The target is 6-carboxy-5,6,7,8-tetrahydropterin synthase from Alphaproteobacteria, or possibly one domain of it. Its site is a patch of strands and loops bordered by a helix, and the binder is a helical miniprotein of 63 residues.

Target sequence: MLETFVEFTFEAAHKIPPFSGIHGHTFRAVVHLTGERDPVFGWTHNLYEVEEVIASTKKLLDNRYLNEIEGLEVPSLENVAEWLWNRLEPQISGLDRISLSRGFDGAQEGCVYSGHRVRNAA

Starting binder: SKELEKLVEEIERLAEEVAELDPEQAKGAKILVRVAKRPDVKRGRLEKLVEILKDSKEEAEER

In the starting model, binder helix 2 lies across target Glu11 to Ala13 and Gly21 to Thr26, reaching Asn63 to Tyr65. Helix 3 covers target Ile22 and Tyr65 and approaches Glu68. All structures and outcomes here are model predictions, untested by experiment. Each mutant alters only the binder and is compared with the parent sequence, meaning the best design so far.

What happens when Lys27 changes to Arg and Arg34 to Asn? Both form salt bridges with target Glu11. Lys27 also rests against target Gly24 and His25 and hydrogen-bonds to Thr26, while Arg34 hydrogen-bonds to target Asn63.

Result: The mutant scores below the parent. Arg27 keeps the lysine's contacts, but Asn34 has no lasting partner, which makes position 34 the likelier cause.

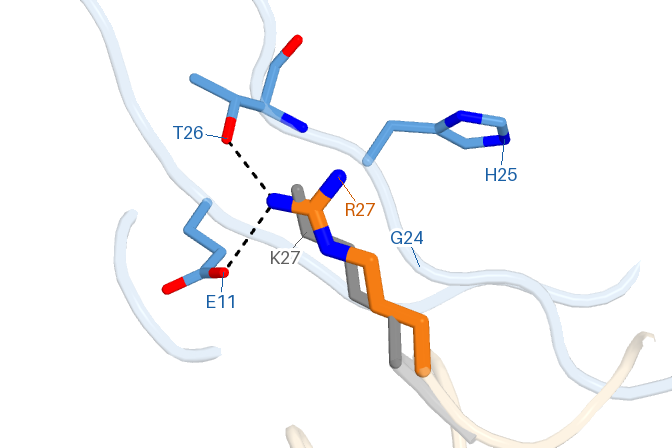
Lys27 to Arg near target Glu11, Gly24, His25 and Thr26, with the old side chain gray, the new one orange and target residues blue. Only one of the repeated predictions is pictured each time, with dashes for its possible hydrogen bonds; the text counts only contacts that most of the models share.

What does Arg34 to Asn do alone, at the position linking target Glu11 and Asn63?

Result: It is predicted to weaken binding. Asn34 only grazes target Asn63, and binder Lys27 loses its own salt bridge. Arginine's reach and charge probably help seat the helix.

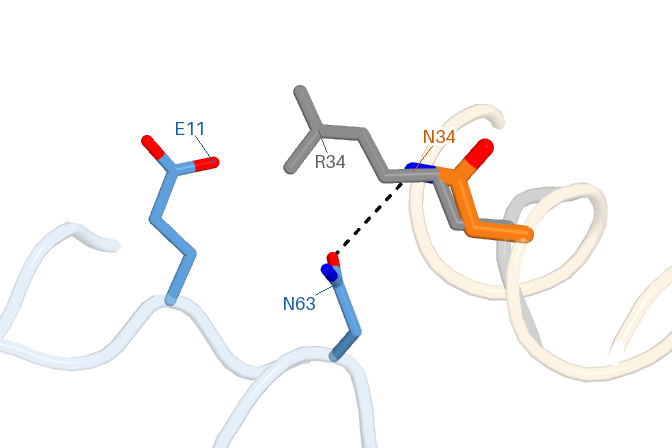
Arg34 to Asn, with target Glu11 and Asn63.

How does Lys27 to Asp fare, reversing the charge that pairs with target Glu11?

Result: The change is predicted to be harmful. Asp27 merely brushes target Gly24, and binder Ile31, Arg34 and Arg38 also lose contacts. A short acid seems ill suited to a place facing glutamate.

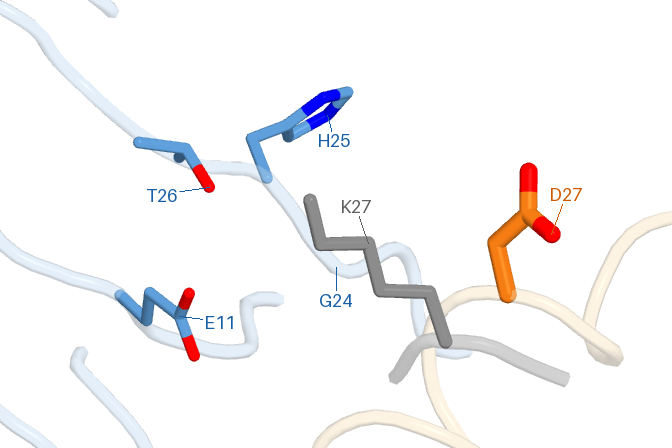
Lys27 to Asp, with target Glu11, Gly24, His25 and Thr26.

What follows from combining Lys27 to Arg, Ile52 to Ser and Ala60 to Leu? Lys27 pairs with target Glu11, Ile52 on helix 3 leans on target Ile22 and Tyr65, and Ala60 has no regular partner.

Result: This mutant scores above the parent and replaces it, so all three changes carry forward. Arg27 keeps the salt bridge and lies more closely along target Glu11. Ser52 hydrogen-bonds to target Tyr65, which binder Leu49 now also touches, while Leu60 makes no steady contact. The smaller serine may let helix 3 settle against the tyrosine, but the credit cannot be divided.

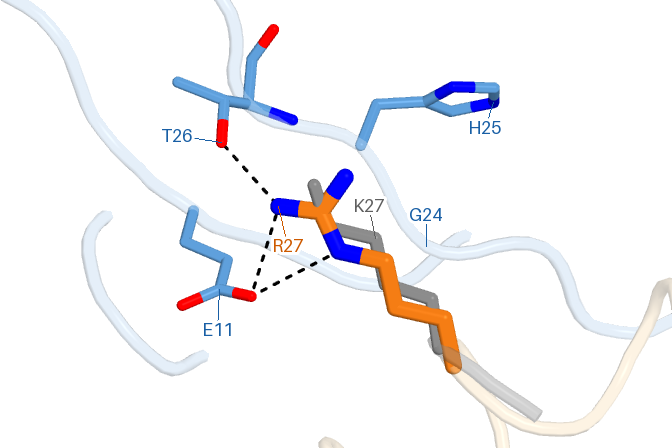
Lys27 to Arg, with target Glu11, Gly24, His25 and Thr26.

What is the effect of Leu32 to Thr, where helix 2 meets target Ile22 and Tyr65?

Result: The mutant scores far below the parent, and no reliable placement emerges. Threonine is shorter, more polar and less favorable in helices, so it probably fills this hydrophobic spot poorly.

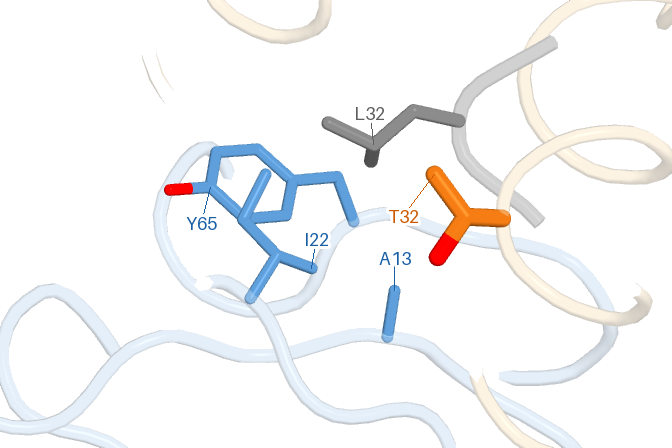
Leu32 to Thr, with target Ala13, Ile22 and Tyr65.

How does the design respond to Arg27 to Asn? The arginine stretches over target Gly24 and His25 to bond with Glu11 and Thr26.

Result: Predicted binding weakens. Asn27 sits against target Gly24 and hydrogen-bonds to its backbone, which apparently cannot make up for the lost reach and salt bridge.

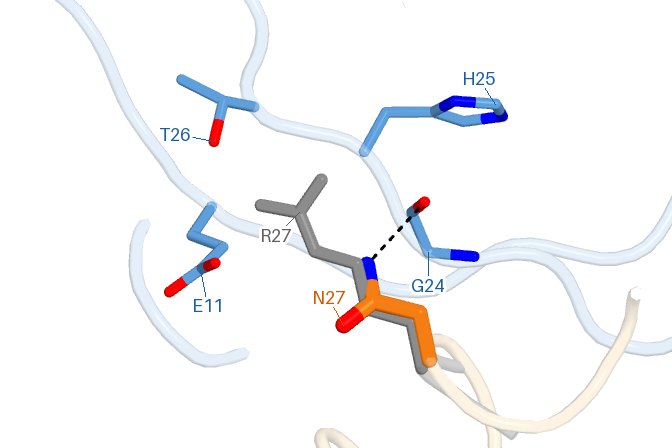
Arg27 to Asn, with target Glu11, Gly24, His25 and Thr26.

What comes of Arg38 to Glu? This loop residue lies against target Arg64, placing like charges close together.

Result: The change is predicted to be harmless but brings no clear gain, and the parent stays. Glu38 only skims target Asn63 and forms no salt bridge with Arg64. Reduced repulsion may be offset by lost packing.

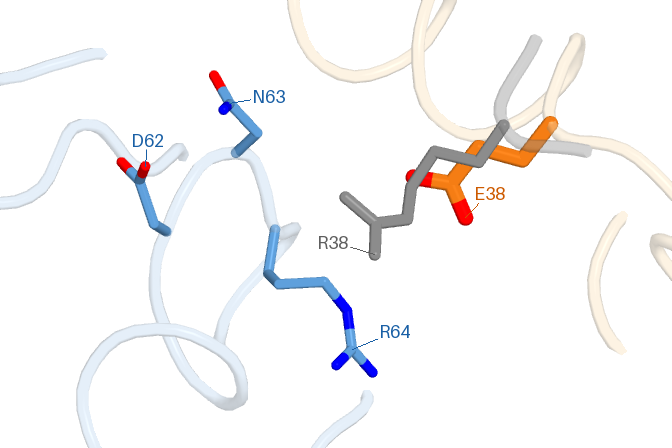
Arg38 to Glu, with target Asp62, Asn63 and Arg64.

What if Gln25 changes to Glu, Arg27 to Lys and Ile31 to Val? Gln25 touches target Gly21 and hydrogen-bonds to the Ile22 backbone. Arg27 pairs with target Glu11, and Ile31 covers target Glu11 to Ala13 and Gly24.

Result: The set is predicted to be very harmful, leaving the binder's position uncertain. Lysine served at 27 in the starting design, so suspicion falls on the new acid, the smaller valine, or both.

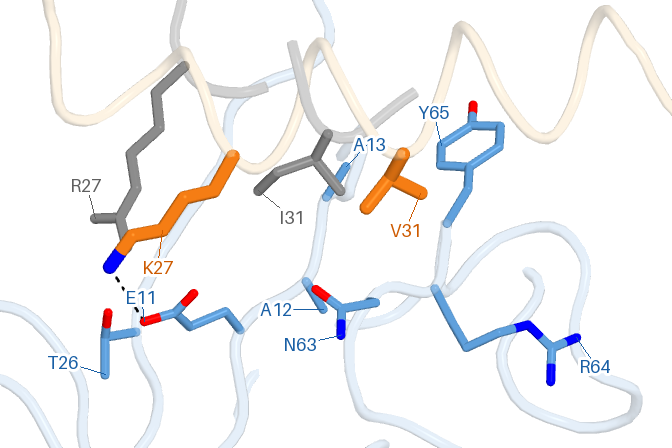
Ile31 to Val and Arg27 to Lys, with target Glu11, Ala12, Ala13, Thr26 and Asn63 to Tyr65.

How do Gln25 to Leu, Arg27 to Glu and Ser56 to Asn fare together? Gln25 and Ser56 both contact target Ile22, and Arg27 bridges to target Glu11.

Result: They score below the parent. Leu25 touches target Gly21 and His23 but loses the backbone hydrogen bond, while Asn56 stays on target Ile22. Glu27 puts negative charge beside target Glu11, a plausible contributor given the aspartate result.

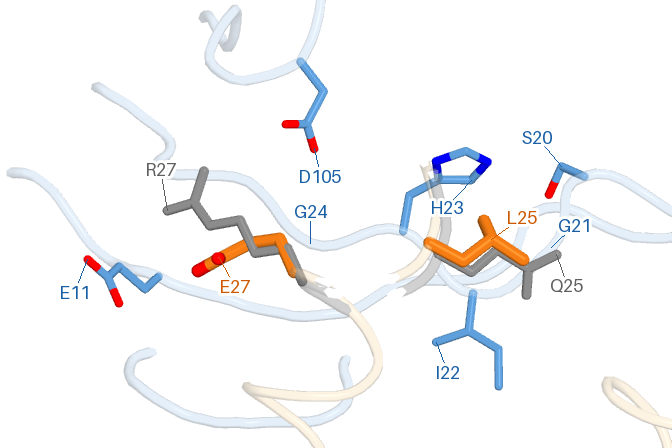
Arg27 to Glu and Gln25 to Leu, with target Glu11 and Ser20 to Gly24.

What do Arg27 to Thr and Ile31 to Val do? These residues, one helical turn apart, share target Glu11 and Gly24.

Result: The pair is predicted to weaken binding greatly, and no dependable complex appears. Shortening both side chains and removing the charge probably leaves too little grip on the target's strands.

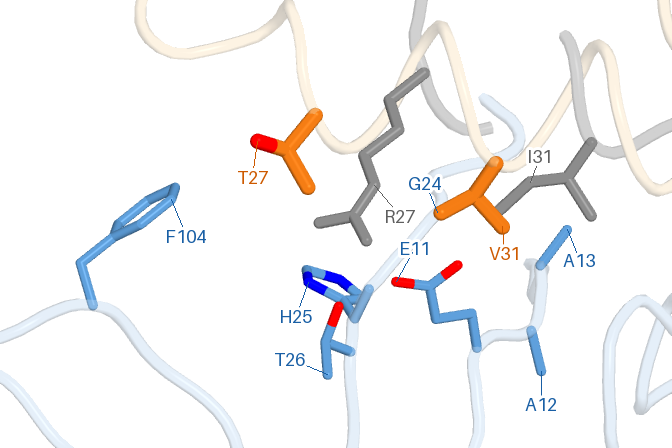
Ile31 to Val and Arg27 to Thr, with target Glu11 to Ala13, Gly24 to Thr26 and Phe104.

What is expected from Arg38 to Asp, Leu53 to Ile and Ser56 to Tyr? Arg38 adjoins target Arg64, while Leu53 and Ser56 rest on target Ile22.

Result: The mutant falls far below the parent and lacks a convincing placement. Another acid was tolerated at 38, so crowding or reshaping around target Ile22 is the likelier explanation, though no change is isolated.

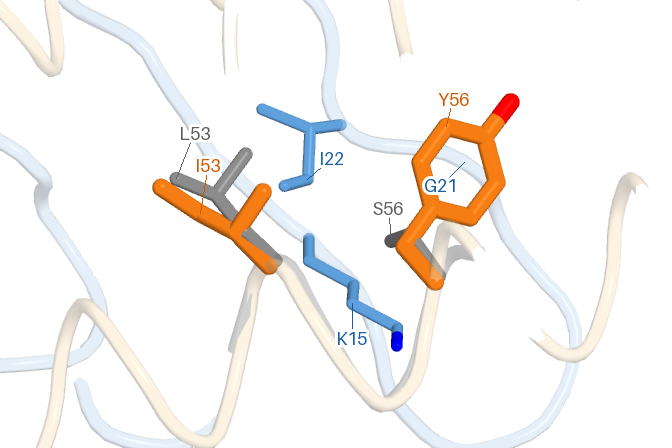
Ser56 to Tyr and Leu53 to Ile, with target Lys15, Gly21 and Ile22.

How does Ile31 to Phe affect the contact with target Glu11, Ala12, Ala13 and Gly24?

Result: It is predicted to be strongly harmful. Phe31 still covers target Glu11 to Ala13 and reaches Asn63, but binder Arg34 loses its bonds to Glu11 and Asn63. The bulky ring probably displaces its polar neighbors.

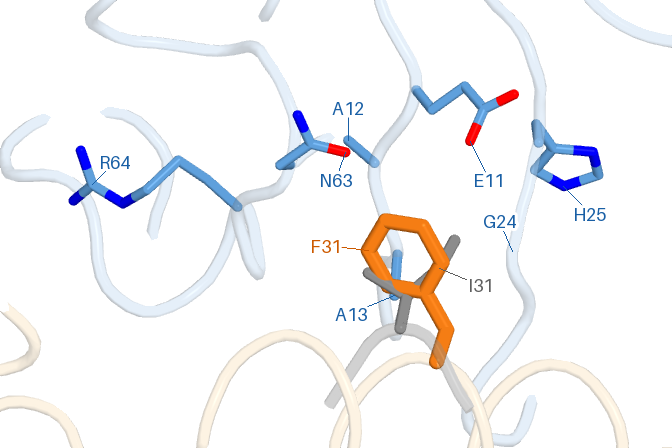
Ile31 to Phe, with target Glu11 to Ala13, Gly24, His25, Asn63 and Arg64.

What about Gly28 to Leu? The glycine makes only faint contact with target Ala13, Ile22, His23 and Gly24.

Result: The mutant scores far below the parent, with no trustworthy bound arrangement. Helix 2 seems to pass too close to the target here to admit a large side chain, so faint contact need not mean spare room.

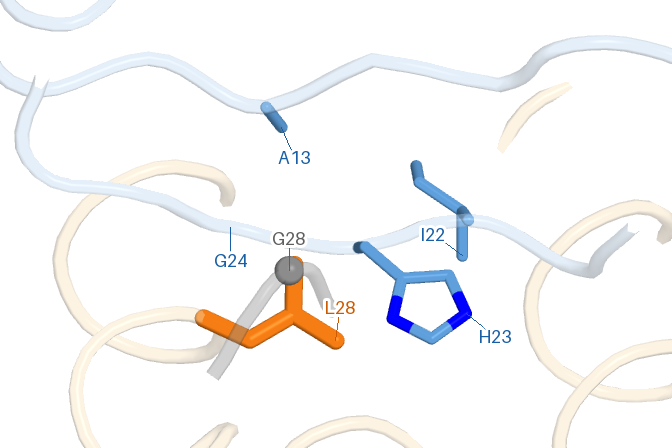
Gly28 to Leu, with target Ala13, Ile22, His23 and Gly24.

What happens to the design with Leu49 to Pro, Ser52 to Asp and Leu53 to Gln? Leu49 touches target Tyr65 and Glu68, Ser52 hydrogen-bonds to Tyr65, and Leu53 meets target Ile22.

Result: Predicted binding drops sharply, and the binder cannot be placed with confidence. Proline may distort helix 3, while the other changes bring charge and polarity to a largely hydrophobic patch. Any of them could contribute.

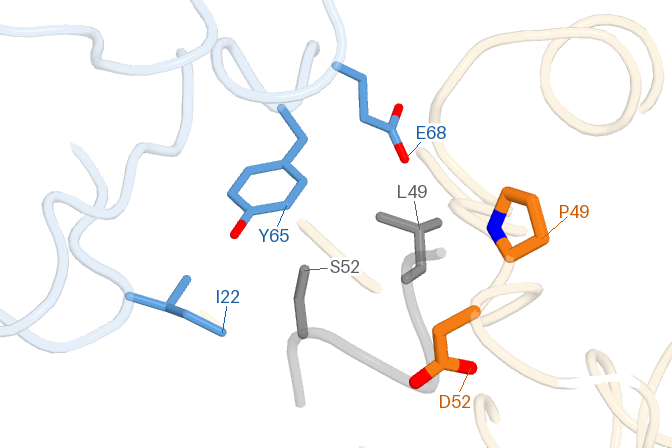
Ser52 to Asp and Leu49 to Pro, overlaid on the parent's pose, with target Ile22, Tyr65 and Glu68.

How does Arg45 to Leu turn out? The arginine, on helix 3, forms a salt bridge with target Glu68 and sits near target Arg64.

Result: The change is predicted to strengthen binding, and this mutant becomes the parent. Leu45 lies against target Tyr65, and the binder shifts. Binder Ile31 gains target His25, binder Leu32 and Val35 gain target Ala13, and binder Gln25 lets go of target Gly21 and Ile22. Better hydrophobic packing and less repulsion apparently outweigh the lost salt bridge.

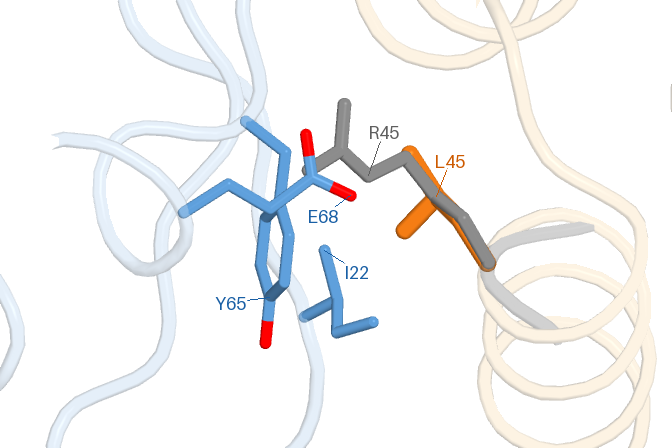
Arg45 to Leu, with the earlier binder overlaid on the mutant's pose, near target Ile22, Tyr65 and Glu68.

What follows from Arg27 to Tyr, Leu32 to Pro and Arg34 to Gln? In this parent, Arg27 lightly contacts target Glu11, Thr26 and Phe104. Leu32 rests on target Ala13 and His23, and Arg34 pairs with target Glu11.

Result: The mutant scores below the parent. Tyr27 hydrogen-bonds to target Glu11 and Thr26, Gln34 does so to Glu11 and Asn63, and binder Gly28 and Arg38 gain bonds to the target backbone. Yet Pro32 makes only glancing contact and the salt bridge is gone, losses that the hydrogen bonds seem unable to repay.

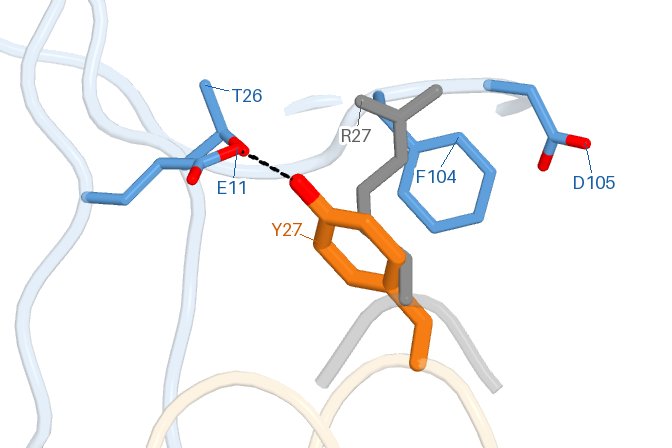
Arg27 to Tyr, with target Glu11, Thr26, Phe104 and Asp105.

What does Arg38 to His do, at the loop position now touching target Asn63 and Arg64?

Result: It scores about level with the parent, which is retained. His38 keeps the same partners without the like-charge pairing. As with glutamate, this suggests that charge here matters little.

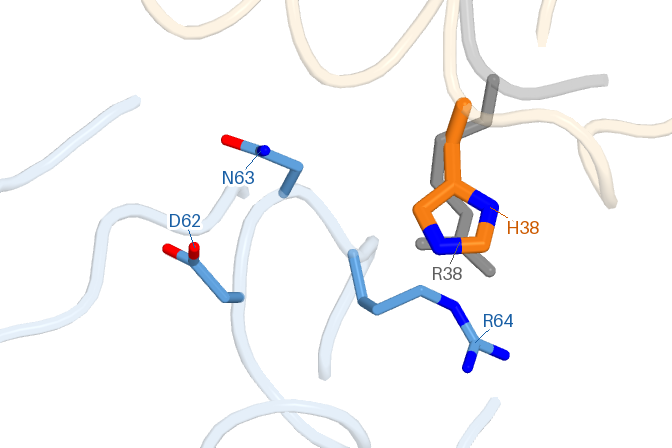
Arg38 to His, with target Asp62, Asn63 and Arg64.

How do Arg27 to Lys and Ile31 to Val fare on this parent? Arg27 brushes target Glu11, Thr26 and Phe104, and Ile31 covers target Glu11, Ala12, Gly24 and His25.

Result: The pair is predicted to be harmful. The binder shifts, with Lys27 along target Glu11, Gly24 and His25, and Val31 against Glu11 to Ala13. Binder Val35 loses target Ala13. Every mutant containing Val31 has scored below its parent, hinting that valine is too small, although it is never tested alone.

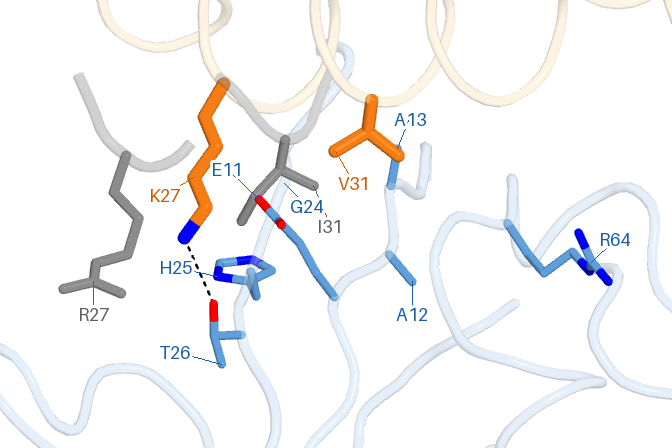
Ile31 to Val and Arg27 to Lys, with target Glu11 to Ala13, Gly24 to Thr26 and Arg64.

What is the effect of Leu4 to Lys with Lys48 to Asp? Leu4, on helix 1, has no steady target contact, and Lys48 only grazes target Ile22.

Result: The mutant is predicted to be helpful and becomes the parent. Lys4 makes no lasting contact, Asp48 likewise just grazes target Ile22, and binder Arg38 loses touch with target Asn63. The contacts do not explain the gain.

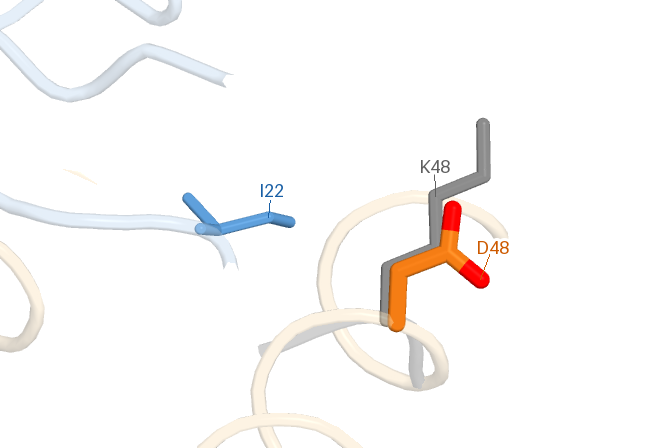
Lys48 to Asp, with target Ile22.

That mutant is the best design overall. It scores far above the start, has a confidently predicted interface, and carries Leu4 to Lys, Lys27 to Arg, Arg45 to Leu, Lys48 to Asp, Ile52 to Ser and Ala60 to Leu.

Final binder: SKEKEKLVEEIERLAEEVAELDPEQARGAKILVRVAKRPDVKRGLLEDLVESLKDSKEELEER

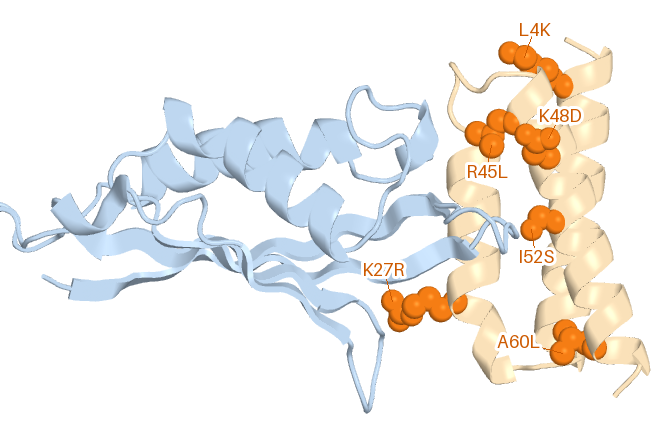
The final complex, with the target pale blue, the binder pale orange and side chains that differ from the start as orange spheres.

For this target, the predictions favor a closely fitted helix 2 with long, positive side chains at binder positions 27 and 34. In the final model, arginines at both pair with target Glu11, with Arg27 also touching target Phe104 and Arg34 bonding to target Asn63. Between them, the predictions favor glycine at 28, isoleucine at 31 over target Glu11, Ala12, Gly24 and His25, and leucine at 32 against target Ala13 and Ile22 to Gly24. Binder Val35 extends this hydrophobic face, though it is never varied.

On helix 3, leucine at 45 against target Tyr65 is favored over an arginine paired with Glu68. Binder Leu49 rests on target Ile22 and binder Ser52 hydrogen-bonds to its backbone, but neither is tested alone. Position 38 accepts arginine, glutamate or histidine. The predictions argue against acidic or short side chains at 27, asparagine at 34, bulk at 28, phenylalanine at 31 and threonine at 32. With less certainty, since these come only in combinations, they also discourage valine at 31, prolines in the contacting helices, and polar or bulky replacements at 53 and 56, respectively.